# Designing a minibinder for an Aha1-like domain

The starting design is a helical minibinder of 93 residues. Its third helix lies across the target, an alphaproteobacterial Activator of Hsp90 ATPase homologue 1/2-like C-terminal domain-containing protein.

Target sequence: MTLDPKTDLTFTRTINAPRALLWECWTTPEHIKNFFVPRPHVIEACEIDLRVGGKFNTTMNVDGHRMENVGVFLDVVDGERLVFTDTYSEGWKPAPDPFMTAIVEFADDGKGGTTYTATARHRSSEARQSHEDMGFYEGWGTVATQLEAYAQSLK

Starting design: RREIRRELRRELRRLRRKFRRLDLDDEEALREFLREFKRARKRFLREFRDHDEDDEEDREVLEEYLSVLFIVLVLASKADPRLRVFLGDEVDD

Co-folded model of the target and the binder:
């Protein structure tokens, strides 16, 4: 995948857990609830239909405010890559104000762990800059730390 | 250093309490919340540059900050596109 610095933000970390386990965490609704948002915020519900055009929906509770996210997968490469977006909802319905397309990649690190890469693609350089200013790196870093701890707890 | 850490944590907790009571359809209240967040973020980035990951108080401030940061991210992802531009345009550092 070719990055465009005008629209893209990317974050890479080595996670000390096997690639297959991280994939399972990302693709299982019950596991999503344990890492996907920074504590103390919660995921109340998650729906995953793991196929291109399949739904990826979450219901969050963020300090008492219930918020729904709807989107679809654009690519699913088993154990290696997830691409999902809020540009469309199920049935390829266009959204009025999409935020981003996310690309999450998992590669073996050669030592039993995983090179974990998250890329967010935005509609404009202004949207990308706004996301960076709102803490893209801090947010995805927190999620990666929570994912590592959760994955390790499953062993 | 400890006094600044405690002030920062209290400010971030106050923002969370304000958000908890916030009517998301009240645009003026939402804009005021975001302005307060921008000021808190500038202070956090300036004062927390040399934090110690092994220090419990520093970890607690960082966690509170990340919690508020997520609130703003969610608001931007669901809110009027003009609020996204507002957040970006007012960062001076």
């Amino acid at each position: 995948m070719t990055l465009d610095p005008k629209t893209d933000l990317t974050f890479t970390r080595t996670i000390n857990a096997p690639r297959a386990l991280l994939w399972e965490c990302w693709t299982t609704p019950e596991h999503i609830k344990n890492f996907f948002v920074p504590r103390p915020h919660v995921i109340e519900a998650c729906e995953i239909d793991l196929r291109v055009g399949g739904k990826f929906n979450t219901t969050m509770n963020v300090d008492g405010h219930r918020m729904e996210n709807v989107g679809v997968f654009l690519d699913v490469v088993d154990g290696e890559r997830l691409v999902f977006t809020d540009t469309y909802s199920e049935g390829w319905k266009p959204a009025p104000d999409p935020f981003m397309t996310a690309i999450v990649e998992f590669a073996d690190d050669g030592k039993g762990g995983t090179t974990y890469t998250a890329t967010a693609r935005h509609r404009s350089s202004e949207a990308r800059q706004s996301h960076e200013d709102m803490g893209f790196y801090e947010g995805w870093g927190t999620v990666a730390t929570q994912l590592e701890a959760y994955a390790q707890s499953l062993k | 250093r400890r006094e600044i850490r405690r002030e920062l944590r209290r400010e971030l907790r106050r923002l969370r309490r304000k958000f908890r009571r916030l009517d998301l359809d009240d645009e003026e209240a939402l804009r005021e919340f975001l302005r307060e967040f921008k000021r808190a973020r500038k202070r956090f980035l300036r004062e927390f540059r040399d934090h110690d990951e092994d220090d419990e108080e520093d970890r607690e401030v960082l966690e509170e900050y990340l919690s508020v940061l997520f609130i703003v991210l969610v608001l931007a992802s669901k809110a009027d596109p003009r609020l996204r531009v507002f957040l970006g345009d007012e960062v001076d550092d």

The binder's Phe70 rests on target Val37, Pro38, His41 and Met60, while neighbouring binder residues reach target Phe99 and Met134. Helix 1 meets the target around Asp63, and helix 4 meets its Asp97–Phe99 loop.

All structures and effects here are computational: a prediction, not an assay, decides each outcome. Changes are always in the binder, and each design is compared with the working design, the best so far.

## R16H + I71T + R84K

Is the predicted effect on affinity positive, negative or null?

Result: Strongly negative. In helix 1, His16 still touches target Asp63 but lacks arginine's salt bridge. Thr71, in helix 3, loses target His41. In helix 4, Lys84 gives up hydrogen bonds to the target's Asp97 and Pro98 backbone and sits near the like-charged target Arg123. Any of these could contribute.

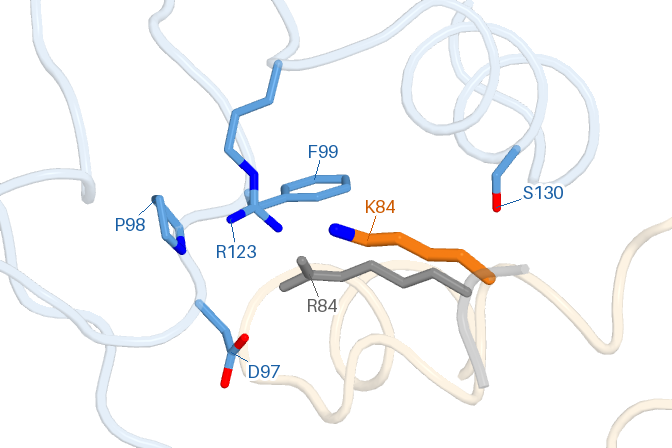
R84K is shown with target Asp97, Pro98, Phe99, Arg123 and Ser130, with the old side chain gray, the new one orange and target residues blue. Here and below, any dashes link polar atoms that lie close in one sampled model; some don't hold up in repeat predictions, and the text doesn't count them.

## L24F + R84Y + G88D

Do these changes make the binder less effective in the model?

Result: Yes, less effective. Phe24, in a loop, adds contact with target Met67. However, Tyr84 trades arginine's hydrogen bonds for packing on target Met134, and Asp88 brings negative charge near target Asp133, which probably repels it.

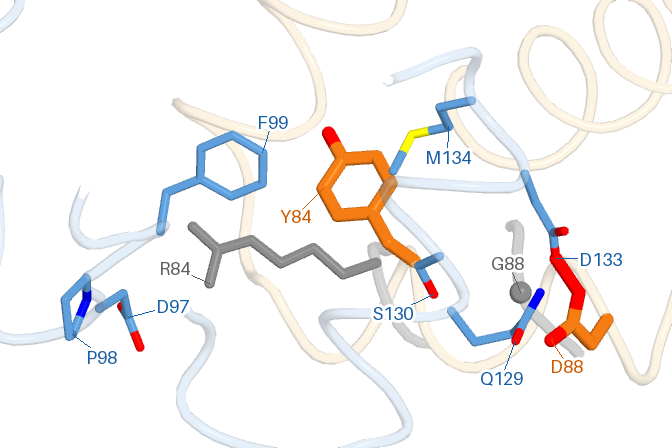
R84Y and G88D are shown with target residues including Asp97, Phe99, Asp133 and Met134.

## R16D + I71Y

How is the computed favourability of binding affected?

Result: It falls sharply. The model cannot place the binder reliably, so only the old contacts offer clues. Aspartate replaces the positive partner of target Asp63, and tyrosine may be too bulky beside target His41 and Val62.

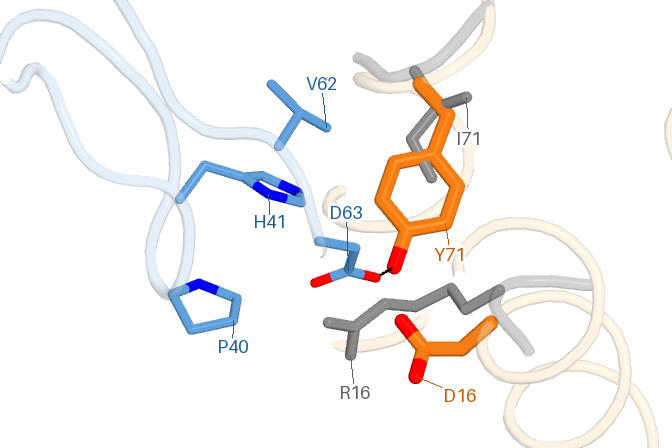
I71Y and R16D are shown with target Pro40, His41, Val62 and Asp63.

## R16V + I71K

Is this variant predicted to bind worse than the working design?

Result: Yes, much worse. Val16 loses steady contact with the target. Lys71 takes over the salt bridge to target Asp63 and still packs on target His41 and Val62, so supplying the charge from helix 3 is apparently not enough.

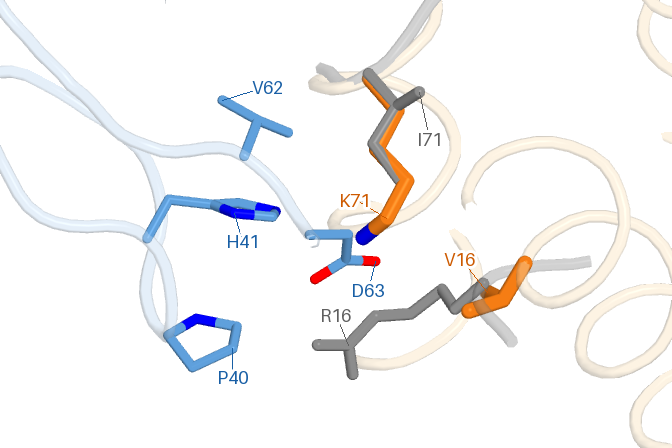
I71K and R16V are shown with target Pro40, His41, Val62 and Asp63.

## F19Q + F70A

What is the expected consequence for binding?

Result: Greatly reduced binding. No dependable arrangement of the complex emerges. Phe19, in helix 1, had covered target Val62, Asp63 and His65, and Phe70 had filled the patch around target Val37. Removing both rings probably sacrifices much buried nonpolar surface.

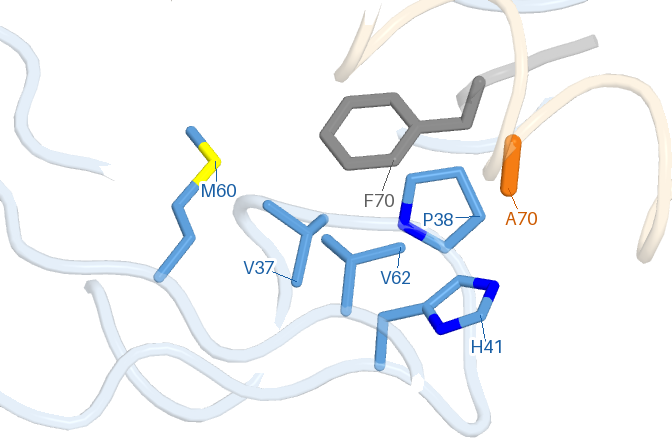
F70A is shown with target Val37, Pro38, His41, Met60 and Val62.

## S67F + L69F + I71L

Do these changes raise, lower or preserve predicted binding?

Result: They lower it severely. The binder's placement is again uncertain. Phe67 lacks the hydroxyl that serine offered target His41, Phe69 adds bulk where leucine met target Met134 and Gly135, and Leu71 shifts a branch point. Crowding along helix 3 is plausible.

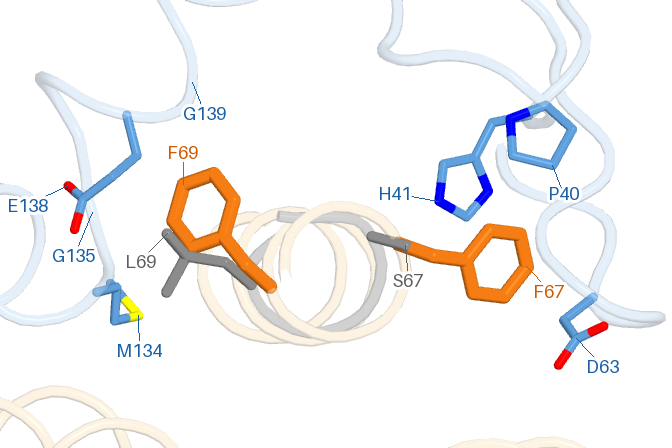
L69F and S67F are shown with target residues including His41, Met134 and Gly135.

## F19L + L69Q

Is the modelled effect on affinity positive, negative or null?

Result: Strongly negative. Leu19 only grazes target His65, and the nearby Leu22 loses its backbone hydrogen bond to that residue. Gln69 gains hydrogen bonds to the target's Met134 and Gly135 backbone, but these may not repay the cost of burying a polar group.

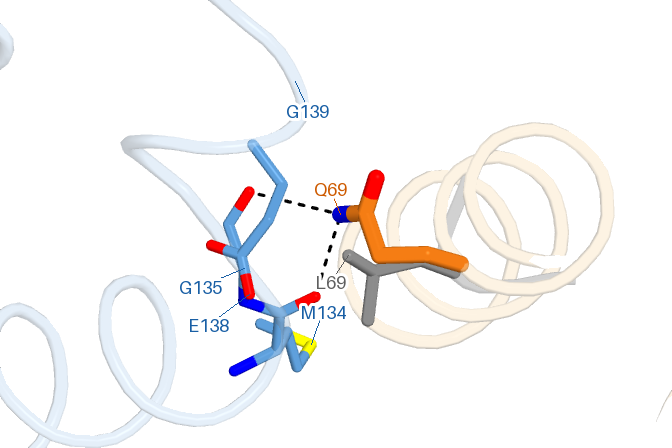
L69Q is shown with target Met134, Gly135, Glu138 and Gly139.

## R41Q + L73F

Is the binder predicted to become less effective?

Result: No, more effective. Gln41, in helix 2, loses arginine's hydrogen bond to the target's Asp133 backbone. Where Leu73 packed on target Phe99 alone, Phe73 also reaches target His131 and Met134. Better filling by the ring is the likelier explanation, although neither change is tested alone. This becomes the working design.

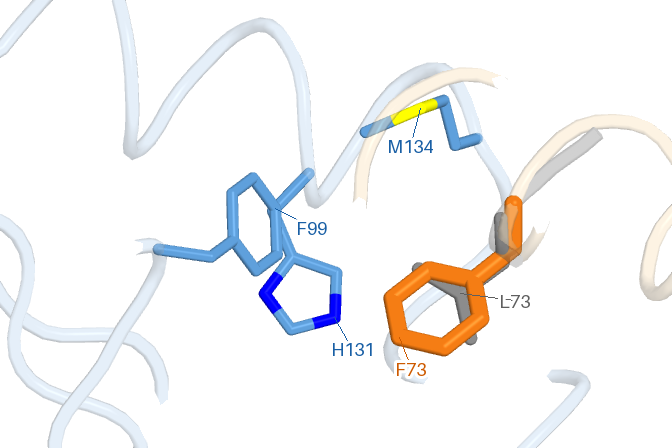
L73F is shown with target Phe99, His131 and Met134.

## F48E + L62F + L66V

What happens to the computed favourability of binding?

Result: It goes up. Position 48, in helix 2, has no lasting target contact before or after. In helix 3, Phe62 newly packs on target Glu138, while the smaller Val66 exchanges that contact for target Pro38 and Thr142. Together they seem to extend the interface. All three changes join the working design.

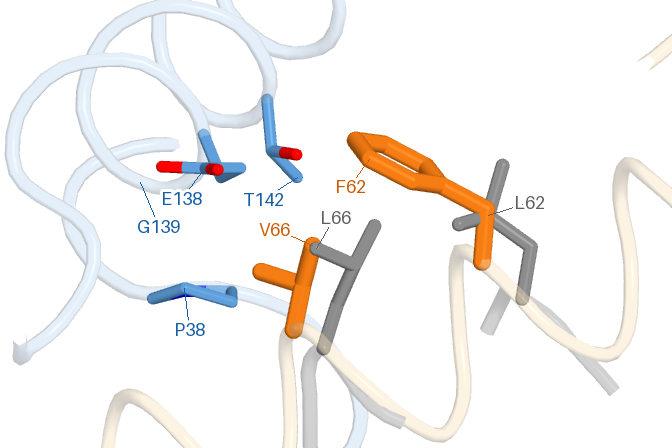
L66V and L62F are shown with target Pro38, Glu138, Gly139 and Thr142.

## L69G + V74N

Does this variant bind worse than the working design in the model?

Result: Yes, worse. Gly69 forfeits nearly all of leucine's packing on target Met134, Gly135 and Glu138, and glycine tends to weaken helices. Polar Asn74 keeps target Met67 but loses the nonpolar target Met60 and Val62.

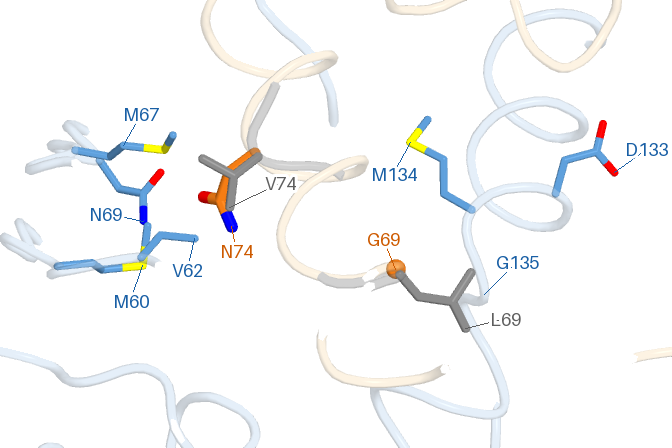
V74N and L69G are shown with target residues including Met60, Val62, Met67 and Met134.

## V85K + G88A

What is the predicted consequence for binding?

Result: Essentially unaltered binding. Both sites lie in helix 4 and had no consistent target contact. Lys85 still has none, and Ala88 merely brushes target Ser130. Neither change is kept.

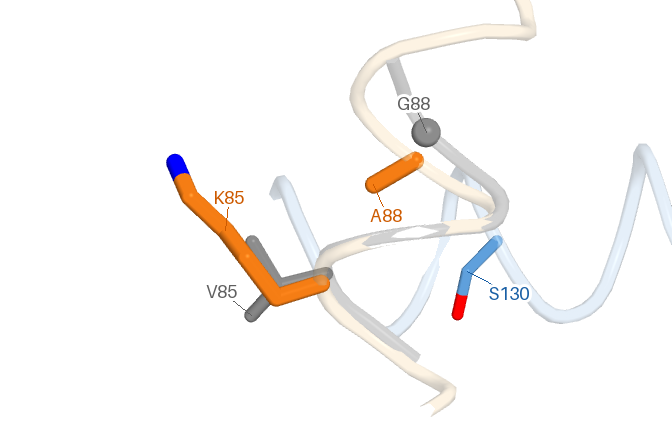
G88A and V85K are shown with target Ser130.

## F73L + L75F

Is expected binding raised, lowered or preserved?

Result: Lowered. Leu73 touches the same target Phe99, His131 and Met134 as the ring did, and Phe75, like the leucine before it, only skims target Met67. These contacts do not explain the drop, though leucine may fill the space less snugly. Elsewhere, the binder's Lys78 and Arg84 each lose a hydrogen bond.

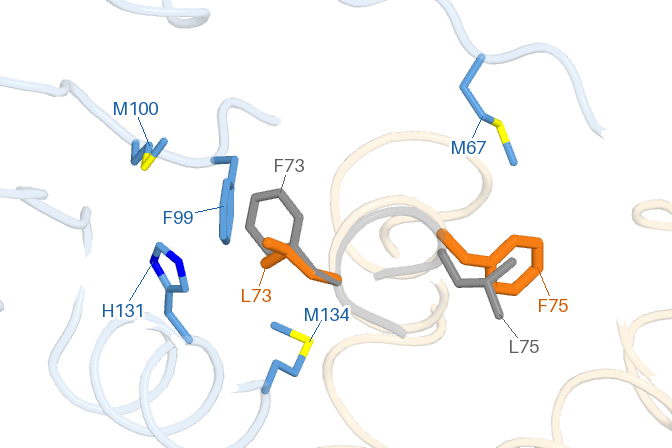
F73L and L75F are shown with target Met67, Phe99, Met100, His131 and Met134.

## F70Q + V74Y

Is the computed effect on affinity positive, negative or null?

Result: Strongly negative. Both positions lose their packing on target Met60 and Val62. Glutamine is probably a poor substitute for a ring on this greasy surface, and tyrosine may not fit where valine did.

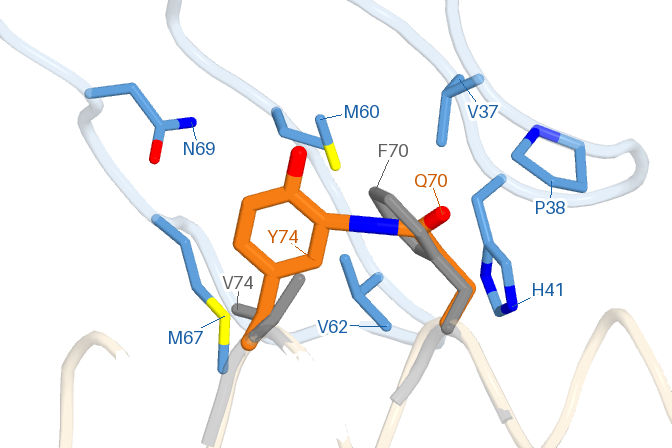
F70Q and V74Y are shown with target residues including Val37, Met60, Val62 and Met67.

## L24E + Q41E + F73I

Do these changes leave the binder less effective, as modelled?

Result: Yes, less effective. Glu24 gives up most of leucine's packing on target His65, and Ile73 no longer reaches target His131. Gln41 had formed a hydrogen bond to the target's Asp133 backbone in the working design, which glutamate's charged side chain cannot donate.

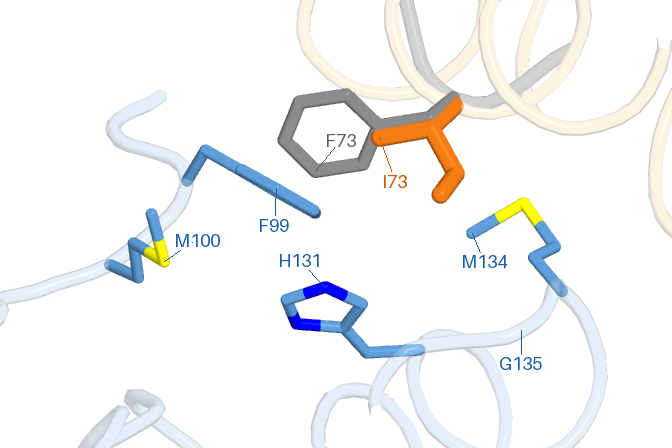
F73I is shown with target Phe99, Met100, His131, Met134 and Gly135.

## R20K + L69Y + L75V

How does the predicted favourability of binding respond?

Result: It goes down. Lys20, in helix 1, loses arginine's salt bridge to target Asp63, and Val75 withdraws from target Met67. Tyr69 gains a hydrogen bond to target His131 and broader packing, but the binder's Val72 and Ala76 lose target Met134. The larger ring may push them away.

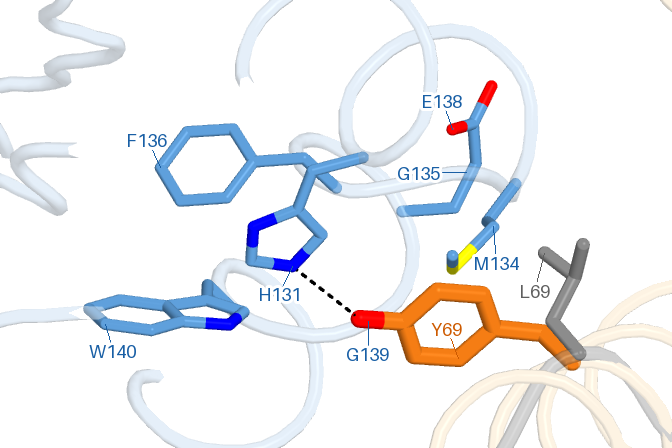
L69Y is shown with target residues including His131, Met134, Gly135 and Phe136.

## Y65F + V85K

Is this variant expected to bind worse than the working design?

Result: No, they are comparable. Neither position 65, in helix 3, nor position 85 holds a steady target contact before or after, which may explain the tolerance. The working design stands.

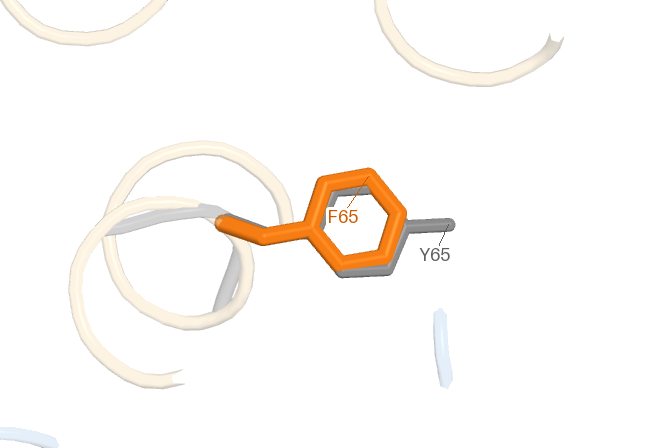
Y65F is shown, with no target residue close enough to be drawn.

## The overall best design

The best design carries R41Q + F48E + L62F + L66V + L73F. It is predicted to bind better than the starting design, with a confidently modelled interface.

Final sequence: RREIRRELRRELRRLRRKFRRLDLDDEEALREFLREFKRAQKRFLREERDHDEDDEEDREVFEEYVSVLFIVFVLASKADPRLRVFLGDEVDD

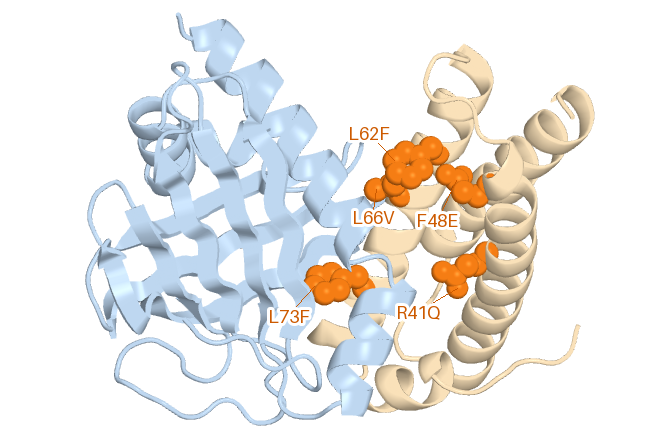
The whole final complex is shown with the target pale blue, the binder pale orange and side chains that differ from the start as orange spheres.

## What this target wants from a binder

Every design combines changes, so preferences at single positions are inferences. The predictions favor a well-fitted nonpolar face on helix 3: Phe70 and compact Val74 over target Met60 and Val62, Phe73 against target Phe99, His131 and Met134, and medium-sized Leu69 and Ile71 alongside. Phe62 and Val66 extend this face to target Glu138 and Thr142, and small Ser67 suits the approach to target His41.

Around that core, the predictions favor Arg16 and Arg20 opposite target Asp63, Phe19 beside target His65, and Arg84 donating hydrogen bonds to the target's Asp97 and Pro98 backbone. They disfavor small or polar replacements for the core's nonpolar residues, extra bulk at binder positions 67, 69, 71 and 74, and acidic side chains near target Asp63 or Asp133. Binder positions 65 and 85 appear tolerant, with no predicted gain from the changes tried.